The target is a CHY-type domain-containing protein, represented here by a sequence that may be a single domain of it.

Target sequence: MTSPELPAGERPAADRPAAGRPSVTVFGATVDDQTRCVHYRGPLDVVAIRFYCCGEFYPCFRCHADAADHALSVWPRELFDAHALLCGVCRSTLSIAEYQSSDACPSCGTAFNPGCSLHYPLYFGD

The site is built largely from two helical stretches of the target, F61 to A68 and G115 to Y123, bordered by loops that carry Y40, H70, A71 and D126. The binder is an 86-residue minibinder.

Starting design: GLFRKFFYLLTVLLRYLKFMIKNGMMSEEEEKISKEFIRKVEEELAKVKNLSFKEQEQYFERWFEENPHLYEEFKKLMKEFDRYGN

The predicted pose of the binder on its target:
């Protein structure tokens, strides 16, 4: 499937994702390619979150706060099948439901920081 | 002065404290402190609920300037919150 921003089904090769994995841009103060940021740099801090209020991926709420000119809003429960998480290790996305059900990436098996469950209300509704 | 993006972070903190209370994740004393802080902030938010986000931020800037003990309490609660992952 070709991107509509290109003339007649073409785009620069650098913008086209590799076969099988869409390219995802992560905004904010990242410090490596695995989505760690200046705020959370531990070995398991390898998840970026797509914010409901703007639709953009950030490594954490503080990175989003630094960029935001709008009020925070969170994913309503009826939308928990949305792929609002990015695994920084394998670059696949996962749904909110998948993220909340396990401490690990369903695609590559890498462990996520288990303390992140305390921050679920910053991203996801009841 | 107030730290950068304090109003956004205040709204984040309220969501966090309510979550912790609902799920029984606080001691009795922590819950009492948190409920009183939430009550104070929500009373003020109700006064400005029809204003824009920017106008609400300006309102709370003055409110914290007039109530420095509440700003100190906000900072203390944010430090505890920041110790967890993203």
């Amino acid at each position: 499937m070709t991107s509509p921003e290109l003339p007649a089904g073409e785009r620069p090769a650098a913008d086209r994702p590799a076969a099988g994995r869409p390219s995802v841009t992560v905004f904010g103060a990242t410090v490596d390619d695995q989505t760690r940021c200046v705020h959370y740099r531990g070995p398991l801090d390898v998840v970026a979150i797509r914010f409901y209020c703007c639709g953009e991926f950030y490594p954490c709420f503080r990175c989003h706060a630094d960029a935001a000119d709008h009020a925070l809003s969170v994913w309503p429960r009826e939308l928990f099948d949305a792929h609002a998480l990015l695994c920084g290790v394998c670059r696949s996305t996962l749904s909110i439901a998948e993220y909340q059900s396990s401490d690990a990436c369903p695609s590559c098996g890498t462990a996520f920081n288990p303390g992140c469950s305390l921050h679920y209300p910053l991203y996801f509704g009841d | 002065g107030l730290f950068r993006k304090f109003f956004y972070l205040l709204t984040v903190l309220l969501r966090y404290l309510k979550f912790m209370i609902k799920n029984g994740m606080m001691s009795e004393e922590e819950e009492k402190i948190s409920k009183e802080f939430i009550r104070k902030v929500e009373e003020e938010l109700a006064k400005v609920k029809n204003l824009s986000f920017k106008e609400q931020e300006q309102y709370f800037e003055r409110w914290f300037e007039e109530n420095p003990h509440l700003y100190e309490e906000f900072k203390k609660l944010m430090k505890e919150f920041d110790r967890y992952g993203n």

At the outset, the binder's first helix lays Y8, L9, V12, R15 and F19 across the site, while its R4 and K22 form salt bridges with target D66 and D126. Binder F53 rests on target H70 and A71, and the fourth helix and tail reach target Y40, R62 and H119. All structures and outcomes are computed rather than measured, each effect coming from a comparison of predicted interfaces. Every design is made from, and judged against, the best one so far, called the template.

With Y84M in the binder's tail, the design performs on a par with the template in silico. Tyrosine lies against target L118 and H119, whereas methionine keeps only L118. The ring's contact with H119 appears dispensable, and the template is unchanged.

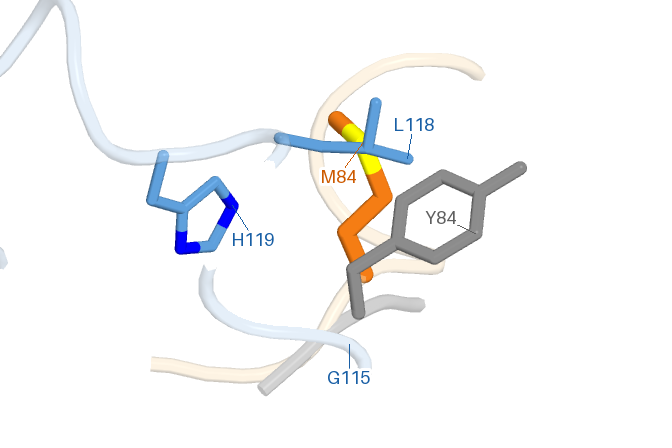
Y84M beside target G115, L118 and H119, with the old side chain in gray, the new one in orange and target residues in blue. Only one of the repeated predictions is pictured each time, with dashes for its possible hydrogen bonds; the description keeps to bonds found in a majority of the models.

The combination of L9A, F19Y and N86V underperforms in silico. Alanine no longer reaches target F61, while tyrosine at 19 preserves the contact with P121. At the binder's C-terminus, valine gives up asparagine's hydrogen bonds to the target backbone at V47 and P59, but gains packing against C116 and a backbone bond to H119. Either loss could be responsible, and the substitutions are not retained.

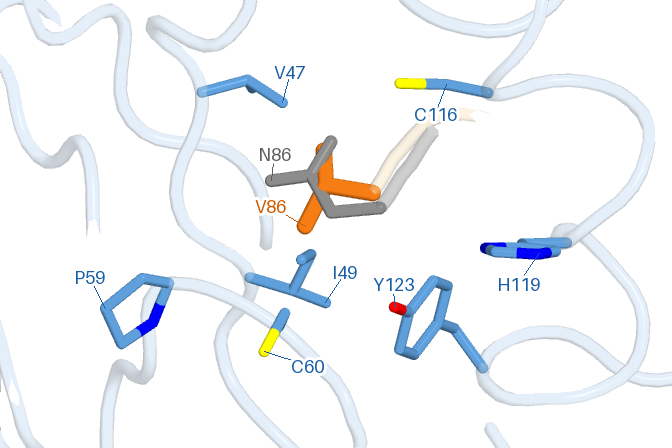
N86V among target V47, P59, C60, C116, H119 and Y123.

Y16F, in the first helix, makes no appreciable difference in silico. The tyrosine only grazes target L118, P121 and L122, and phenylalanine only grazes L118. Removing a hydroxyl from so marginal a contact presumably costs little, and Y16 stays.

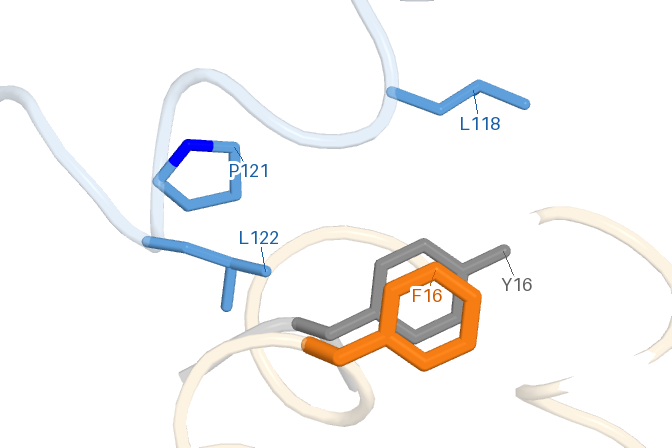
Y16F near target L118, P121 and L122.

A design carrying L9F and N86P outperforms the template in silico. Leucine touches only target F61, whereas the larger aromatic ring extends to R62 and A65. Proline gives up the asparagine's hydrogen bonds but packs against target D45 and C116 as well as Y40 and C60, and binder F19 now also meets L118. Broader packing plausibly explains the gain, although it cannot be divided between the substitutions. Both enter the template.

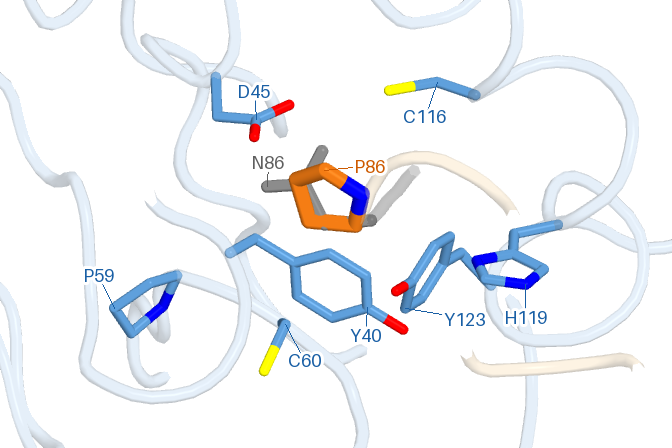
N86P with target Y40, D45, P59, C60, C116 and H119.

When Y8R, V12A and F53Q are introduced together, the design underperforms by a wide margin in silico. No reliable bound arrangement emerges, so only the old contacts can be described. Binder Y8 hydrogen-bonds to target H64 and nestles against A65, A68 and L72, V12 covers F61 and L122, and F53 lies on H70 and A71. Making these largely nonpolar contacts charged, smaller or polar probably removes too much at once, and the template stands.

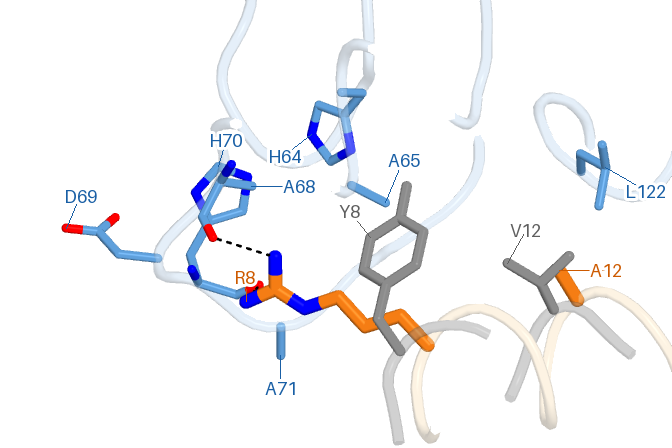
Y8R and V12A with target H64, A65, A68, H70 and L122.

F9Y on its own outperforms the template in silico and is carried forward. The tyrosine packs against the same target residues as phenylalanine, namely F61, R62 and A65. A hydroxyl may suit a ring lying beside an arginine, but no new hydrogen bond is seen, and the contacts leave the improvement unexplained.

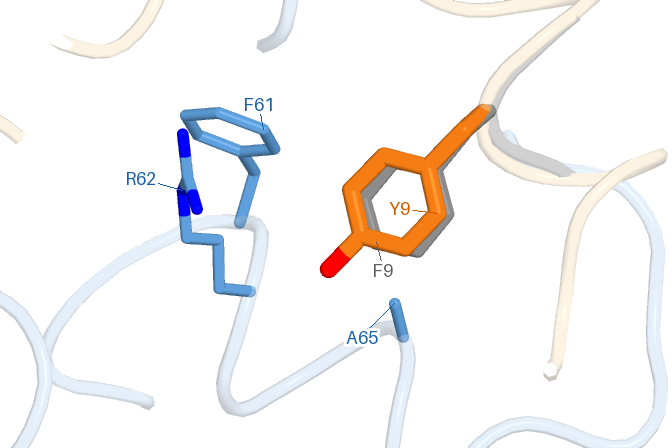
F9Y against target F61, R62 and A65.

K5I, Y8L and F53Q together underperform severely in silico, and the binder cannot be placed with confidence. In the template, K5 hydrogen-bonds to the target backbone at A65 and A68, and Y8 to H64, which neither aliphatic side chain could do. Glutamine also removes the ring that lies along target D69 to A71. Both designs without a reliable placement alter binder Y8 and F53, which implicates these positions without separating them. This one is likewise discarded.

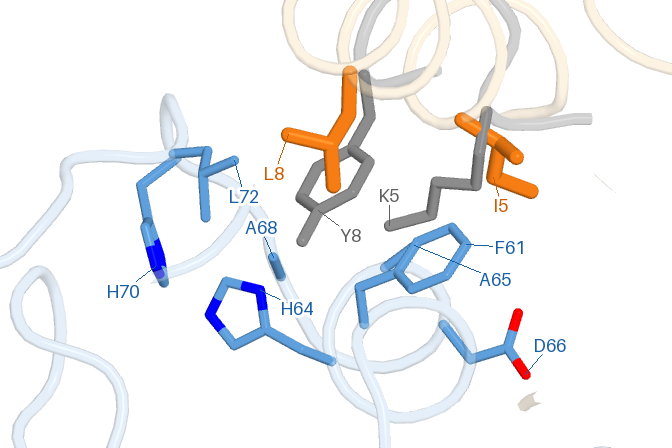
Y8L and K5I, laid onto the earlier design's pose, with target H64, A65, D66, A68 and L72.

The design combining T11I, F81A and D82N outperforms the template in silico. Position 11 has no lasting target contact before or after. In the fourth helix, alanine surrenders the phenylalanine's packing on target F61 and makes a backbone hydrogen bond to H119. Asparagine replaces the salt bridge to target R62 with packing and bonds through backbone to Y40. Elsewhere, binder K5 trades packing on D66 for a bond to its backbone, Y8 bonds to the backbone of F61, and Y16 meets H119. The binder may be settling more closely into the site, though no single substitution can be credited. All three join the template.

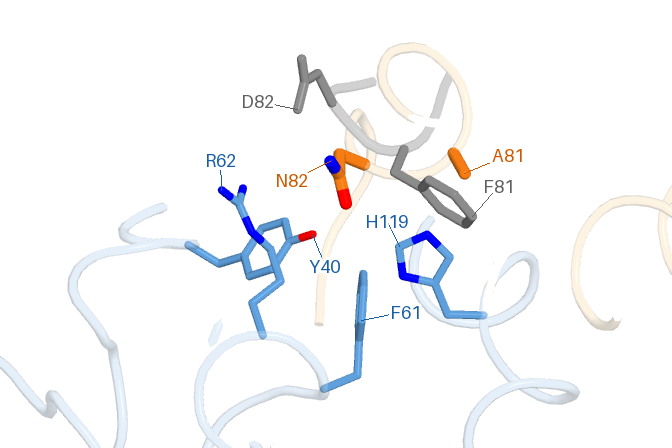
F81A and D82N with target Y40, F61, R62 and H119.

Y9L, Y84H and P86N, applied together, underperform markedly in silico and are set aside. Leucine loses target R62, histidine exchanges G115 for H119, and asparagine recovers its hydrogen bonds to V47, P59 and Y123 at the expense of packing on D45 and C116. Binder Y8 also loses its bond to the F61 backbone. Since positions 9 and 86 revert to their starting residues, the result is consistent with the value of their broader packing, although histidine may share the blame.

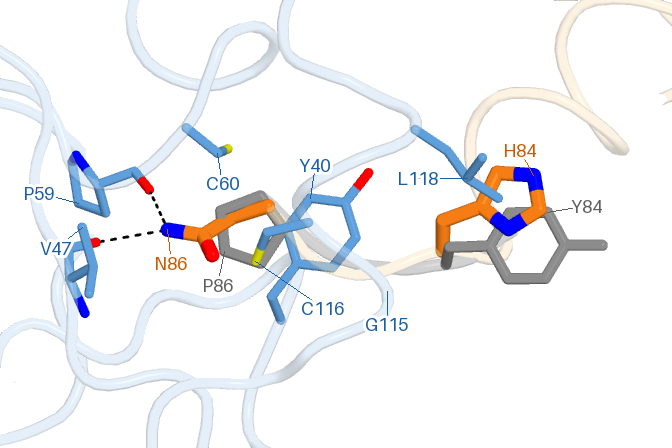
P86N and Y84H with target Y40, V47, P59, C60, G115, C116 and L118.

The single reversion N82D underperforms in silico. Aspartate keeps the asparagine's contacts, restores the salt bridge with target R62 and adds a hydrogen bond to Y40. However, binder K5 loses its bond to the D66 backbone, and Y84 leaves G115. The cost of desolvating a charge, or a small shift of the binder, may outweigh the new pairing. The template keeps N82.

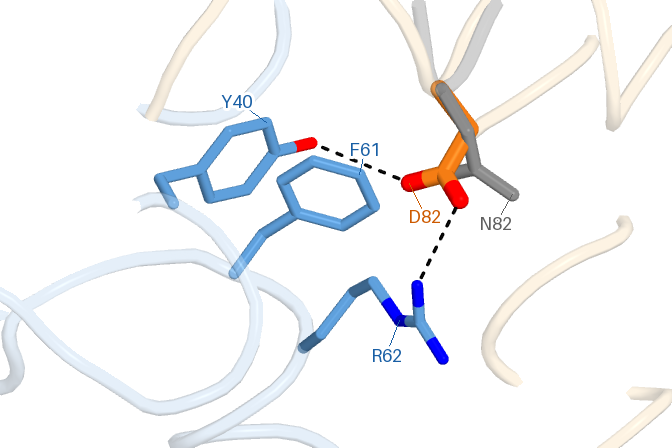
N82D beside target Y40, F61 and R62.

K40L, in the binder's second helix, leaves performance in silico essentially unchanged. Neither lysine nor leucine makes a persistent contact with the target, so the loss of charge probably goes unfelt at the interface. The lysine remains.

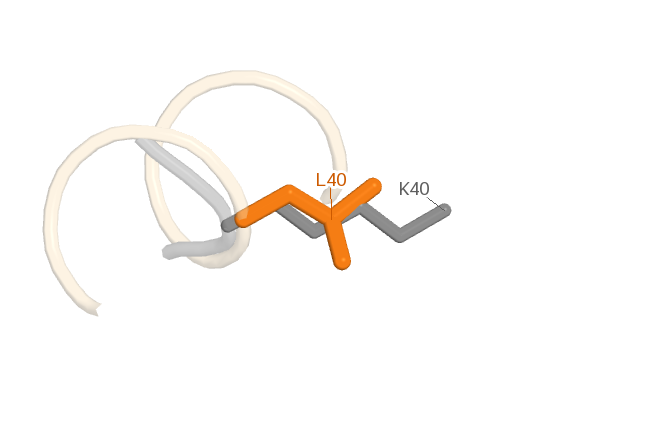
K40L, with no target residue close enough to be drawn.

In the third helix, F53Y matches the template in silico. Both rings rest on target H70 and A71, and the hydroxyl finds no partner there. This loop appears to accept either aromatic side chain, and the substitution is not adopted.

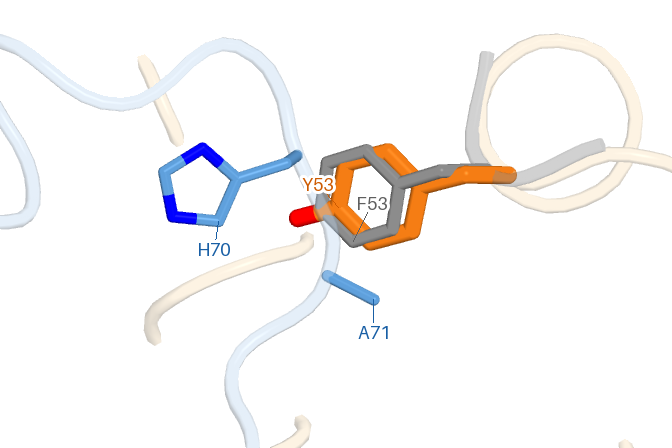
F53Y against target H70 and A71.

Together, F53W, Y84L and G85Y neither outperform nor underperform the template in silico. Tryptophan extends the loop contact to target D69. Leucine at 84 loses G115 and scarcely reaches L118, but tyrosine at 85 packs on L118 in place of the glycine's backbone bond to H119. Other contacts shift, with binder Y9 leaving R62, Y16 moving from H119 to L122 and N82 hydrogen-bonding to R62. Gains and losses may cancel, and the template is kept.

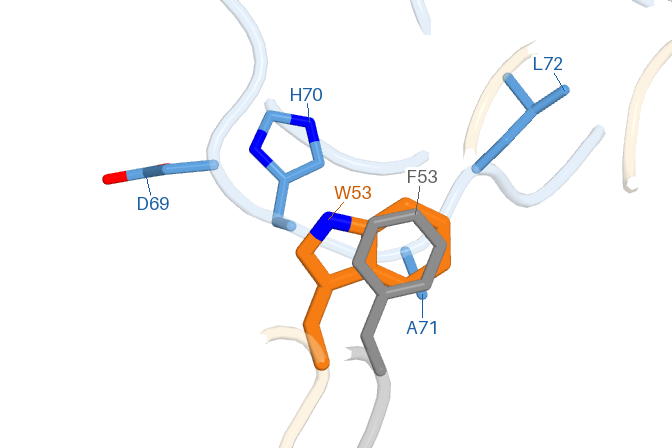
F53W beside target D69, H70, A71 and L72.

Pairing F19M with Y84H gives a design that underperforms substantially in silico. Methionine still touches target L118 and P121, and histidine keeps L118 but loses G115. Farther away, binder K5 and Y8 lose their bonds to the target backbone at D66 and F61. This suggests a disturbed seating of the first helix, and neither substitution is kept.

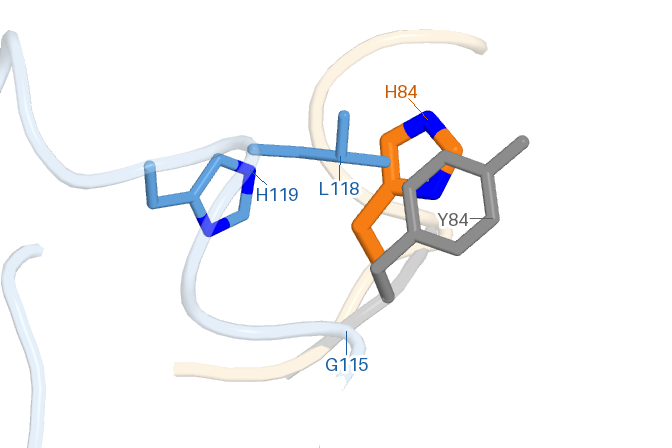
Y84H with target G115, L118 and H119.

Combined with F53Y, F19M underperforms the template in silico. Methionine again meets target L118 and P121, tyrosine adds D69 to its loop contacts, and binder Y84 trades packing on G115 for a backbone bond to Y40. Because F53Y alone is neutral, methionine is the likelier cause, and the pair is dropped.

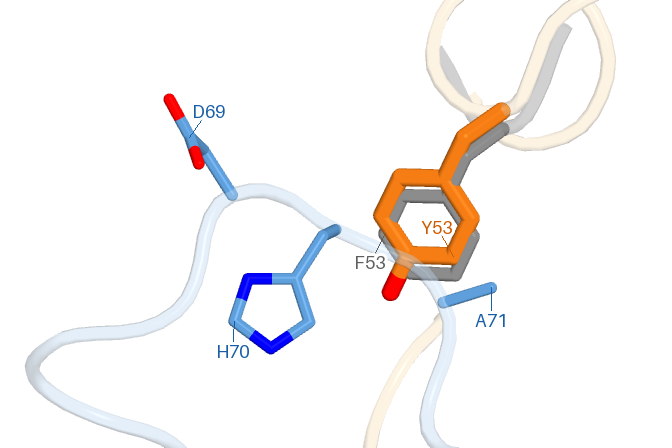
F53Y along target D69, H70 and A71.

F19M alone underperforms heavily in silico, so this substitution is sufficient for a large loss. Methionine keeps target P121 but not L118, and the bonds from binder K5 and Y8 to the D66 and F61 backbone disappear. As the other methionine designs fall short even while touching L118, the flat, rigid ring of phenylalanine probably offers a fit that a flexible chain cannot reproduce. F19 is retained.

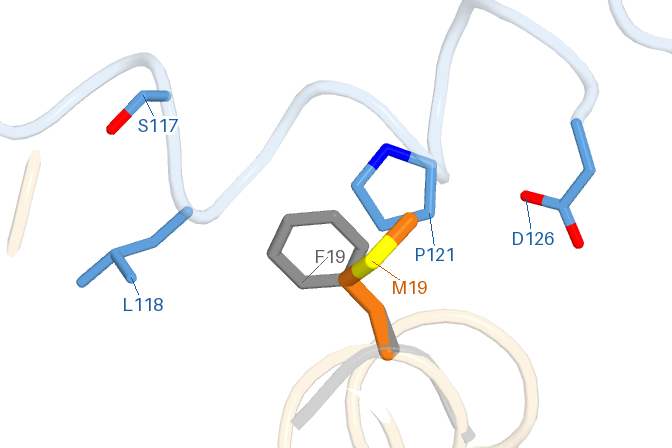
F19M near target S117, L118, P121 and D126.

A design with F19L, F53Y and N82V underperforms in silico. Leucine holds target P121 but loses L118, tyrosine preserves the contacts with H70 and A71, and valine keeps those with Y40 and R62 while adding F61. The result fits a preference for a ring at binder position 19, although the valine may also contribute. The template is unchanged.

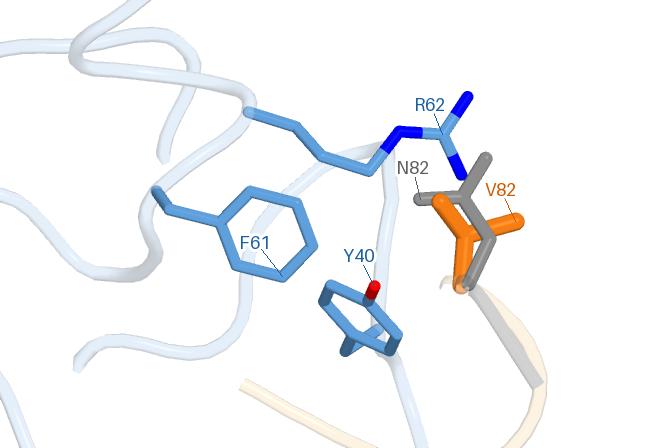
N82V with target Y40, F61 and R62.

The best design overall is therefore the template carrying L9Y, T11I, F81A, D82N and N86P. It far outperforms the starting design in silico, and its interface is predicted with confidence.

Final design: GLFRKFFYYLIVLLRYLKFMIKNGMMSEEEEKISKEFIRKVEEELAKVKNLSFKEQEQYFERWFEENPHLYEEFKKLMKEANRYGP

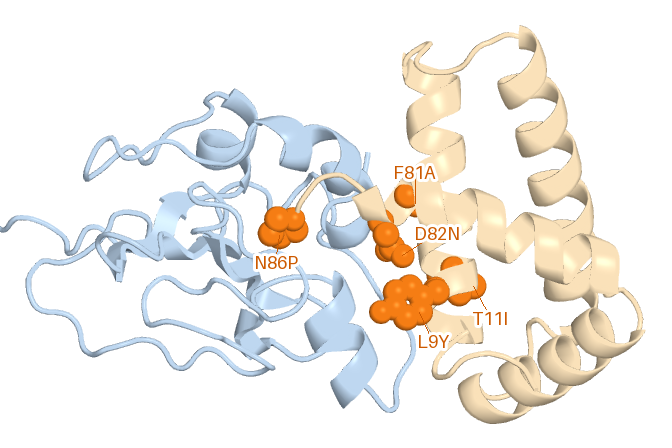
The whole final complex, with the target in pale blue, the binder in pale orange and side chains that differ from the start as orange spheres.

For this target, the predictions favor a first helix that presents aromatic side chains to both helical stretches. Tyrosine is preferred at binder position 9, over target F61, R62 and A65, and phenylalanine at 19, over L118 and P121. Binder K5, Y8 and V12 supply hydrogen bonds and nonpolar packing around target F61 to A68, though their importance is inferred only from combined substitutions. The salt bridges from binder R4 and K22 persist but are untested. Position 53 accepts phenylalanine or tyrosine against target H70 and A71, and tryptophan in the one combination tried.

At the binder's C-terminal end, the predictions favor neutral asparagine at 82 and, as parts of successful combinations, alanine at 81 and proline at 86, the latter packed among target Y40, D45, C60 and C116. Binder positions 16, 40 and 84 tolerate the single substitutions tried. The modelled results argue against methionine at 19, against replacing the rings at 8 and 53 together, and against aspartate at 82, even though it forms a salt bridge with target R62.